# Designing a minibinder against an NFACT RNA-binding domain

A tryptophan sits on a strand of our target, next to a histidine and close to a loop containing two glycines. The target is a bacterial NFACT RNA-binding domain-containing protein, and the binder is a 63-residue miniprotein. All structures here are computed, and every effect on binding is a model's judgment of the interface rather than a measurement.

Target sequence: MMPEVFEYVLPGDWIVLAGKTDADNDRLSLKIAKSDDWWFHVRGMPGSHVILRAKKGVEPDRETLKRAAAIAAYHSKARNGGVVAVSCTQARYVSKPPGAKPGTVSIRKEIVLKVHPGIEER

Starting binder: QEEDEEEIIFGSLDAEKKTLEELREIVDYFLNRAERNPRKAEMNRASAETWRRYYEKKKAAEQ

This is the structural model for those sequences.
């Protein structure tokens, strides 16, 4: 079954997907995401799992990563807050602990991006 | 370096469906992490406080 997601297109034709439910988040993070895709989630609070699709041979610049992080902040309980800390890693470092409930995952190689929430595509 | 340290991201979009016990376990996770990892203690305590507020809200609603 395909997950229900919000989809965004950023400058440079970068595709961002955000899960709508904890079950959608699991499928997005663990089945749809490919190893080199970038993964985002607000740090330590409720929010969607967000994937920035990797492009072969092209690295996203910091502005693109921060825009994807801002989308994750927008799809979170921090939406109306100021600057939000967002966890970022690559999908290969996201895994499902045995017995974990839907939406619960383990990540490694976290970096933290501080962004304002927003879905601006400009 | 400690960059490879695992972090748990808790399923959260259905937070209102979590039991008081589940919410308490999440709070305890972050408090334990804050105690064991001085570098991230402030962030983990902030995370614990965020989840503690959900716990308190649900506890009040169930009384």
């Amino acid at each position: 079954m395909m997950p229900e997601v919000f989809e965004y297109v950023l400058p440079g034709d970068w595709i961002v997907l955000a899960g709508k439910t904890d079950a959608d988040n699991d499928r997005l993070s663990l089945k749809i995401a490919k190893s080199d895709d970038w993964w985002f989630h607000v740090r330590g609070m409720p929010g969607s799992h967000v994937i920035l699709r990797a492009k072969k041979g092209v690295e996203p610049d910091r502005e693109t990563l921060k825009r994807a992080a801002a989308i994750a902040a927008y799809h979170s309980k921090a939406r109306n807050g100021g600057v939000v800390a967002v966890s970022c890693t690559q999908a290969r470092y996201v895994s499902k602990p045995p017995g974990a409930k839907p939406g619960t995952v383990s990540i490694r190689k976290e970096i933290v991006l501080k962004v304002h929430p927003g879905i601006e595509e400009r | 370096q400690e960059e490879d340290e695992e972090e748990i991201i808790f399923g959260s979009l259905d937070a209102e469906k979590k039991t008081l016990e589940e919410l308490r376990e999440i709070v305890d996770y972050f408090l334990n992490r804050a105690e064991r990892n001085p570098r991230k203690a402030e962030m983990n305590r902030a995370s614990a406080e965020t989840w503690r507020r959900y716990y308190e809200k649900k506890k009040a609603a169930e009384q």

The binder lays a short strand against the target's Val105 to Ile107, with its Ile9 touching the target's Trp39 and His41. Its helices cover the target loop from Arg43 to Pro46. Each trial makes one or more swaps in the baseline, the best design so far, and is compared with it.

## The binder's strand and its flanking loops

Trial 1 changes glutamate 7 to glutamine and leucine 13 to methionine. The binder's Glu7 pairs its backbone with the target's Ile107 and forms a salt bridge with Arg43, but lies near the similarly charged Glu110. Leu13 rests on the target's Thr21 and Gly47.

The pair is predicted to be helpful and enters the baseline. Gln7 gives up the salt bridge and hydrogen bonds to Glu110, while Met13 adds packing against the target's Asp22. Replacing repulsion with a hydrogen bond may explain the gain, although neither swap is tested alone.

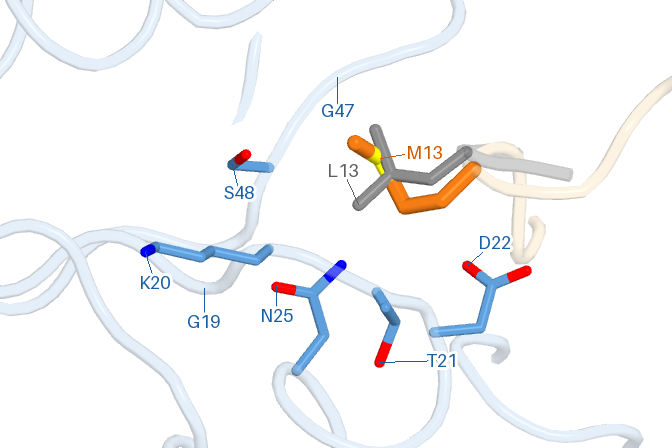
Leucine 13 to methionine near the target's Thr21, Asp22 and Gly47, with the old side chain gray, the new one orange and target residues blue. These views use one predicted model apiece and draw its polar contacts as dashes; a bond that most other predictions lack is treated as absent in the text.

Trial 2 changes glutamate 3 to arginine and phenylalanine 10 to histidine. Glu3 makes backbone hydrogen bonds with the target's Lys109 and Glu110, and Phe10 only grazes Gly103 and Thr104.

The prediction is that this is severely harmful. The model cannot place the binder reliably, so there are no new contacts to interpret, and either swap could be responsible.

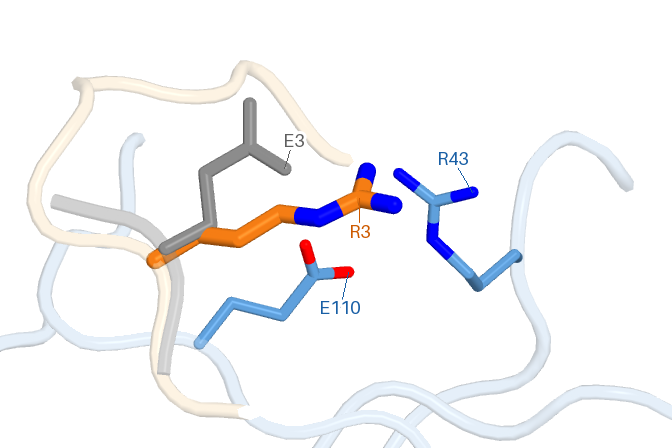
Glutamate 3 to arginine, with the target's Arg43 and Glu110.

Trial 3 changes only phenylalanine 10 to alanine, removing the ring that brushes the target's Gly103 and Thr104.

This too is predicted to be very harmful, and again no dependable bound structure emerges. Such light contact does not explain so large a loss. Perhaps the ring supports the shape of the binder's own loop.

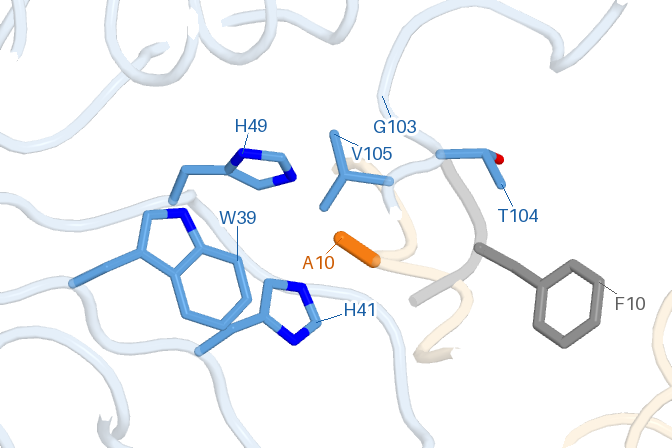
Phenylalanine 10 to alanine, with the target's Trp39, His41, Gly103 and Thr104.

Trial 4 changes aspartate 4 to phenylalanine and glutamine 7 to histidine. Asp4 forms salt bridges with the target's Arg108 and Lys109, while Gln7 contacts Ile107 and Glu110.

Together they are predicted to be harmful. His7 hydrogen bonds to both Arg43 and Glu110, but Phe4 finds no stable partner. The binder's Glu3 and Lys40 also lose their bonds to Glu110. Lost charge pairing is a plausible cause, though the blame cannot be divided between the swaps.

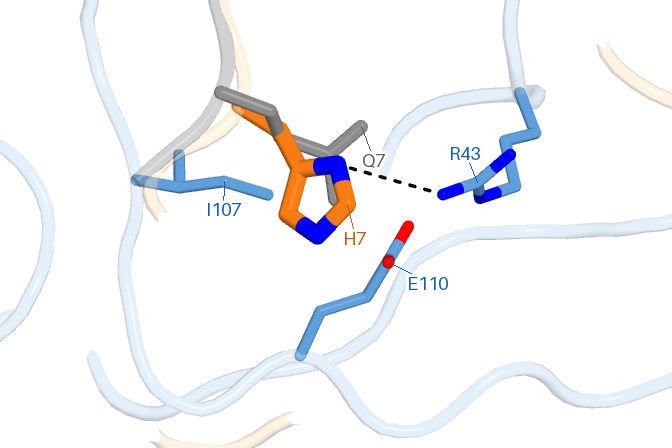
Glutamine 7 to histidine, with the target's Arg43, Ile107 and Glu110.

Trial 5 changes glycine 11 to histidine. Gly11 touches the target through a backbone hydrogen bond to Thr104.

The model predicts a harmful effect. His11 keeps that bond and adds packing on the target's Asp22, Lys101, Gly103 and Thr104, while the binder's Glu3 loses its backbone bond to Glu110. More contact need not mean a better fit: this loop may depend on glycine's small size or backbone freedom.

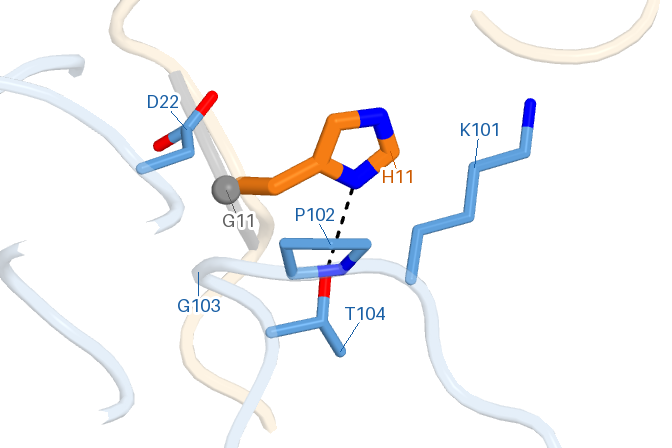
Glycine 11 to histidine, with the target's Asp22, Lys101, Gly103 and Thr104.

## Around the target's Glu110 and Pro46

Trial 6 changes glutamate 2 to glutamine, phenylalanine 30 to tyrosine and lysine 40 to arginine. Glu2 lies against the target's Lys109 and Ile111, and Phe30 against Gly44. Lys40 forms a salt bridge with the target's Glu110, close to the positive Arg43.

The combination is predicted to be helpful, and all three swaps carry forward. Each new residue keeps its predecessor's contacts, and the binder's Met43 now reaches the target's Val112. Arginine's broad charged group may pair better with Glu110, but this trial cannot assign credit.

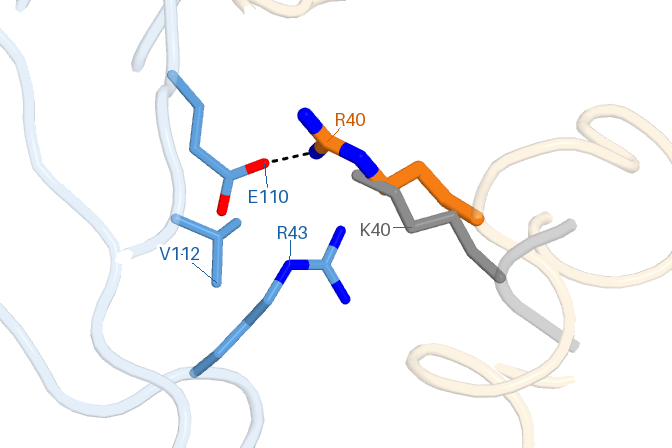
Lysine 40 to arginine, with the target's Arg43, Glu110 and Val112.

Trial 7 changes alanine 15 to proline. Ala15 sits in a binder loop and has no consistent contact with the target.

A helpful effect is predicted, so proline joins the baseline. Pro15 nestles against the target's Pro46 and Lys77, and the binder's Arg33 is no longer close to the target's Arg43, a like charge. The ring probably adds nonpolar contact while stiffening the loop.

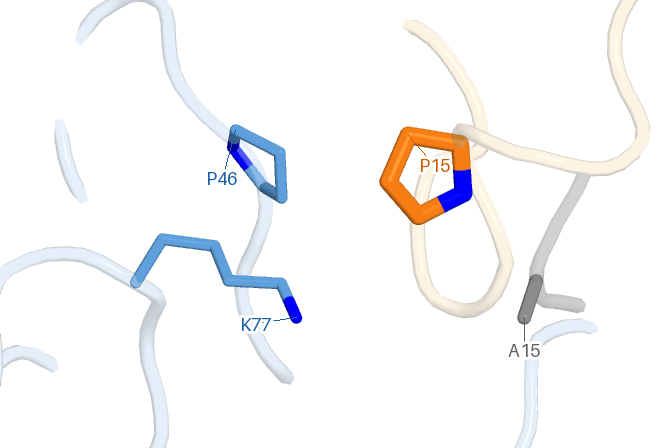
Alanine 15 to proline near the target's Pro46 and Lys77, with the old binder overlaid on the new pose.

## Between the target's Asp22 and Ser106

Trial 8 changes serine 12 to phenylalanine. Ser12 touches the target's Pro46, hydrogen bonds to the backbone of Gly47, and uses its own backbone to bond with Asp22.

The swap is predicted to be harmless but brings no gain, so serine stays. Phe12 merely skims these residues. The binder's Gly11 shifts its bond from the target's Thr104 to Gly103, and Gln7 gains one to Ser106. Such rearrangements may offset what is lost.

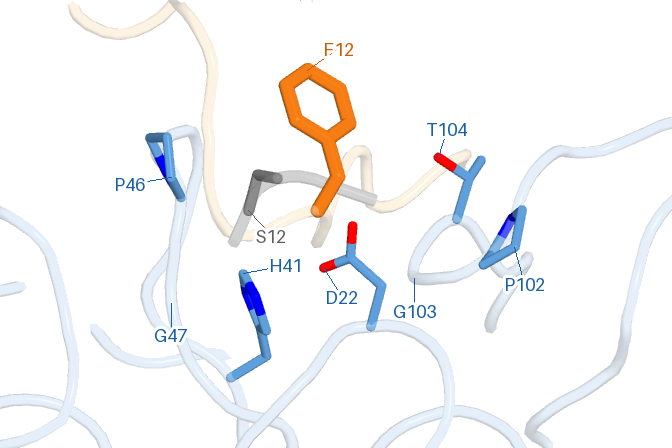
Serine 12 to phenylalanine, with the target's Asp22, Pro46 and Gly47.

Trial 9 changes isoleucine 8 to valine, asparagine 44 to phenylalanine and tyrosine 54 to tryptophan. These binder residues respectively pack on the target's Ser106, hydrogen bond to Arg43 and cover Pro46.

This set is predicted to be harmful. Trp54 extends to Lys77, but Val8 and Phe44 hardly engage the target, and the binder's Ile9 no longer packs on Val105. Looser strand packing or the missing bond to Arg43 could be at fault; no swap is isolated.

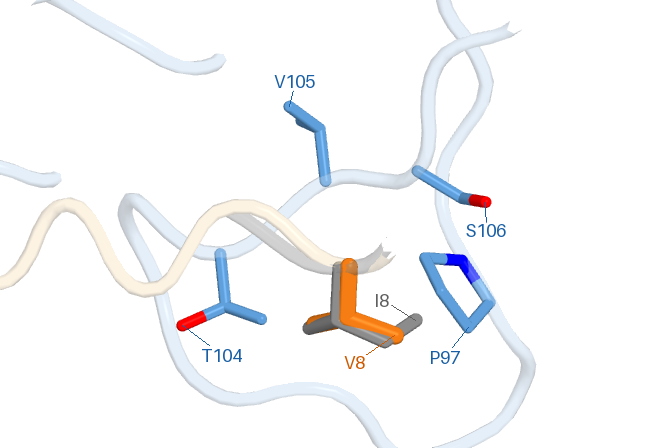
Isoleucine 8 to valine, with the target's Thr104, Val105 and Ser106.

Trial 10 changes serine 12 to phenylalanine and methionine 13 to leucine. Ser12 contacts the target's Asp22, Pro46 and Gly47, while Met13 now lies across Thr21, Asp22, Gly47 and Ser48.

The predicted effect is neutral, and the baseline stands. Phe12 again sits loosely, and Leu13 keeps methionine's contacts except Ser48. Either nonpolar side chain seems to serve at position 13, which hints that Gln7 mattered more in trial 1.

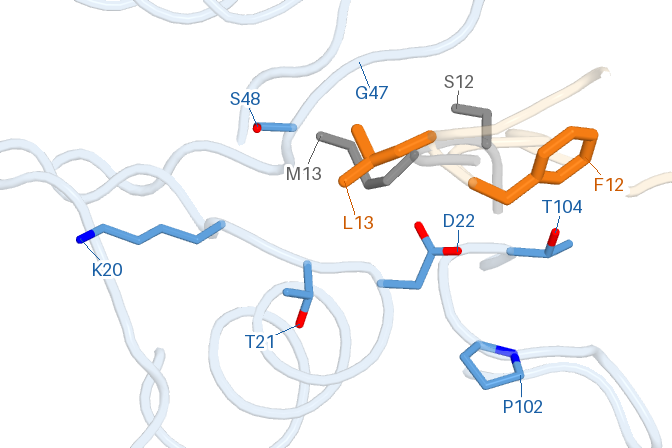
Serine 12 to phenylalanine and methionine 13 to leucine, with the target's Thr21, Asp22, Gly47 and Ser48.

Trial 11 changes phenylalanine 10 to glutamate, putting a charge where the ring lightly meets the target's Gly103 and Thr104.

It is predicted to be harmful, though less so than alanine. Glu10 makes only glancing contact with the target's Met45 and Thr104. The binder's Gly11 and Ser12 lose their backbone bonds to Thr104 and Asp22, although other hydrogen bonds form. This fits the idea that the ring organizes the loop.

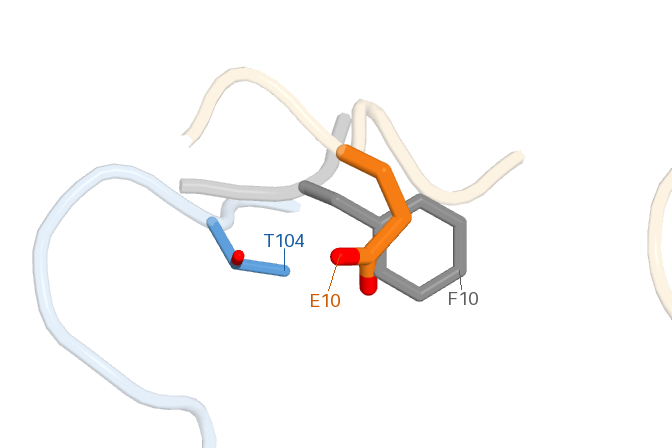
Phenylalanine 10 to glutamate, beside the target's Thr104.

## Contacts at the target's Gly44, Lys109 and Thr104

Trial 12 changes tyrosine 30 to phenylalanine. Tyr30, on the binder's first helix, rests against the target's Gly44.

Removing the hydroxyl is predicted to be harmless, with no advantage, and tyrosine remains. Phe30 makes the same contact. Glycine leaves its backbone exposed, and either flat ring can presumably cover it.

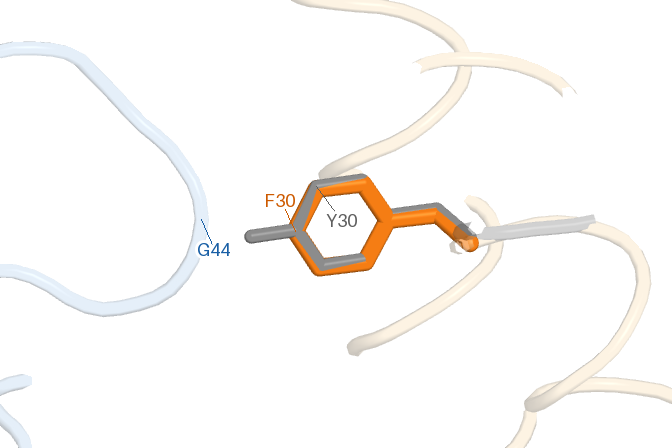
Tyrosine 30 to phenylalanine, beside the target's Gly44.

Trial 13 changes glutamine 2 to glutamate. Gln2 lies against the target's Lys109 and Ile111.

The model predicts no real difference, and glutamine is retained. Glu2 keeps the packing and adds a salt bridge to Lys109, which may be worth little on a flexible tail. Since undoing either this swap or Tyr30 costs nothing evident, Arg40 becomes the likeliest source of the gain in trial 6, though only by elimination.

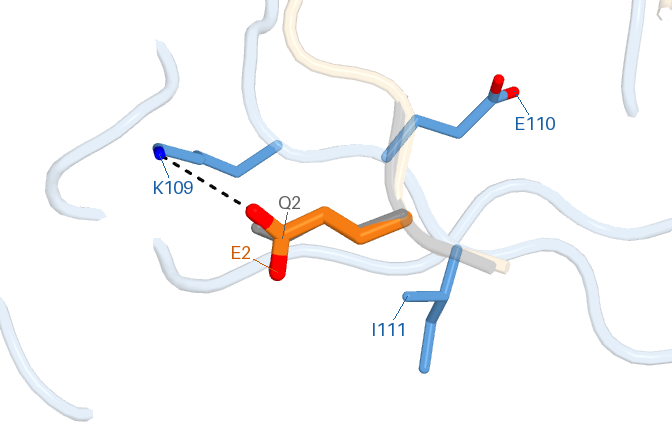
Glutamine 2 to glutamate, with the target's Lys109, Glu110 and Ile111.

Trial 14 changes phenylalanine 10 to tyrosine, adding a hydroxyl to the ring beside the target's Gly103 and Thr104.

This is predicted to be harmless, without displacing the baseline. Tyr10 only brushes the target's Met45 and Thr104, and the binder's Ile8 loses its packing on Ser106. Of the replacements tried here, only tyrosine holds up, suggesting that a large aromatic ring matters more than direct contact.

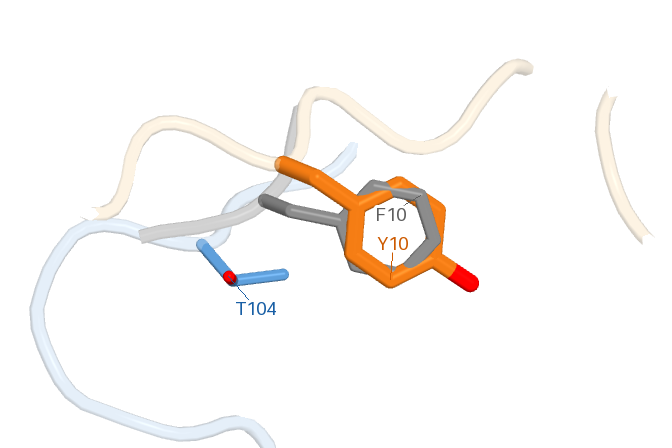
Phenylalanine 10 to tyrosine, beside the target's Thr104.

## The tail and the loop facing the target's Thr21

Trial 15 changes glutamate 3 to aspartate. Glu3 bonds through its backbone to the target's Lys109 and Glu110.

Shortening the side chain is predicted to make little difference, so Glu3 stays. Asp3 preserves those bonds, though its charge lies near Glu110. A contact made by backbone plausibly tolerates either acid.

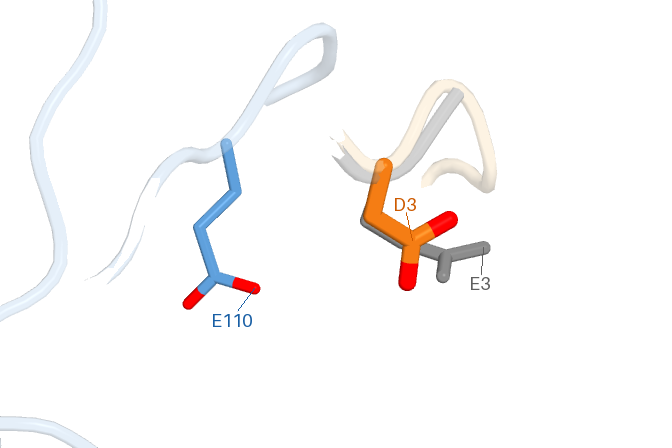
Glutamate 3 to aspartate, beside the target's Glu110.

Trial 16 changes glutamate 6 to asparagine and methionine 13 to asparagine. Glu6 hydrogen bonds to the target's Ser106 and packs against it and Arg108. Met13 covers Thr21, Asp22, Gly47 and Ser48.

The pair is predicted to be harmful and is not kept. Asn6 loses Ser106. Asn13 hydrogen bonds to the target's Asn25, Ser48 and the backbone of Lys20, but packs only on Thr21. Polar bonds compete with water and may not repay the lost packing, although either swap could cause the decline.

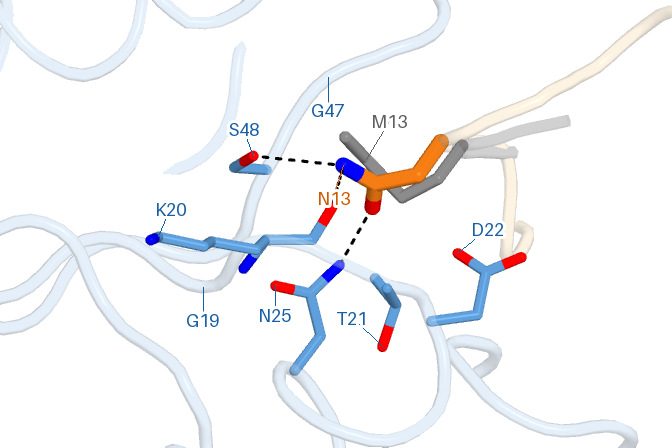
Methionine 13 to asparagine, with the target's Lys20, Thr21, Asn25 and Ser48.

## What the target wants

The best design is the baseline from trial 7, carrying Gln2, Gln7, Met13, Pro15, Tyr30 and Arg40. Its modelled interface is confident, and it is predicted to be far better than the start.

Final binder: QQEDEEQIIFGSMDPEKKTLEELREIVDYYLNRAERNPRRAEMNRASAETWRRYYEKKKAAEQ

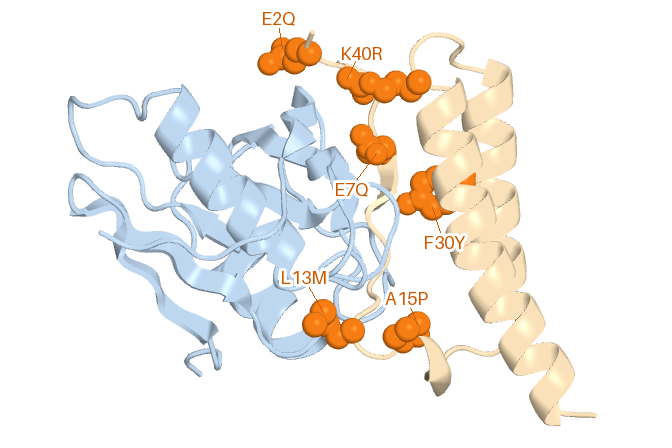
The final complex, with the target pale blue, the binder pale orange and side chains that differ from the start as orange spheres.

The predictions favor a binder strand paired with the target's Val105 and Ile107, with nonpolar Ile9 against Trp39 and His41, although that isoleucine is never varied. Following the strand, they favor phenylalanine or tyrosine at binder position 10, glycine at 11, methionine or leucine at 13, and proline at 15. Binder position 12 accepts serine or phenylalanine.

The target's Glu110 appears to suit a neutral hydrogen bonding residue at binder position 7 and arginine at 40. The binder's aromatic residues 30, 51 and 54 cover the target's Gly44 to Pro46.

The predictions argue most clearly against alanine or glutamate at binder position 10 and histidine at 11. More tentatively, because the evidence comes from combined swaps, they favor keeping acids at binder positions 4 and 6, retaining Ile8 and Asn44, and avoiding a short polar side chain at 13.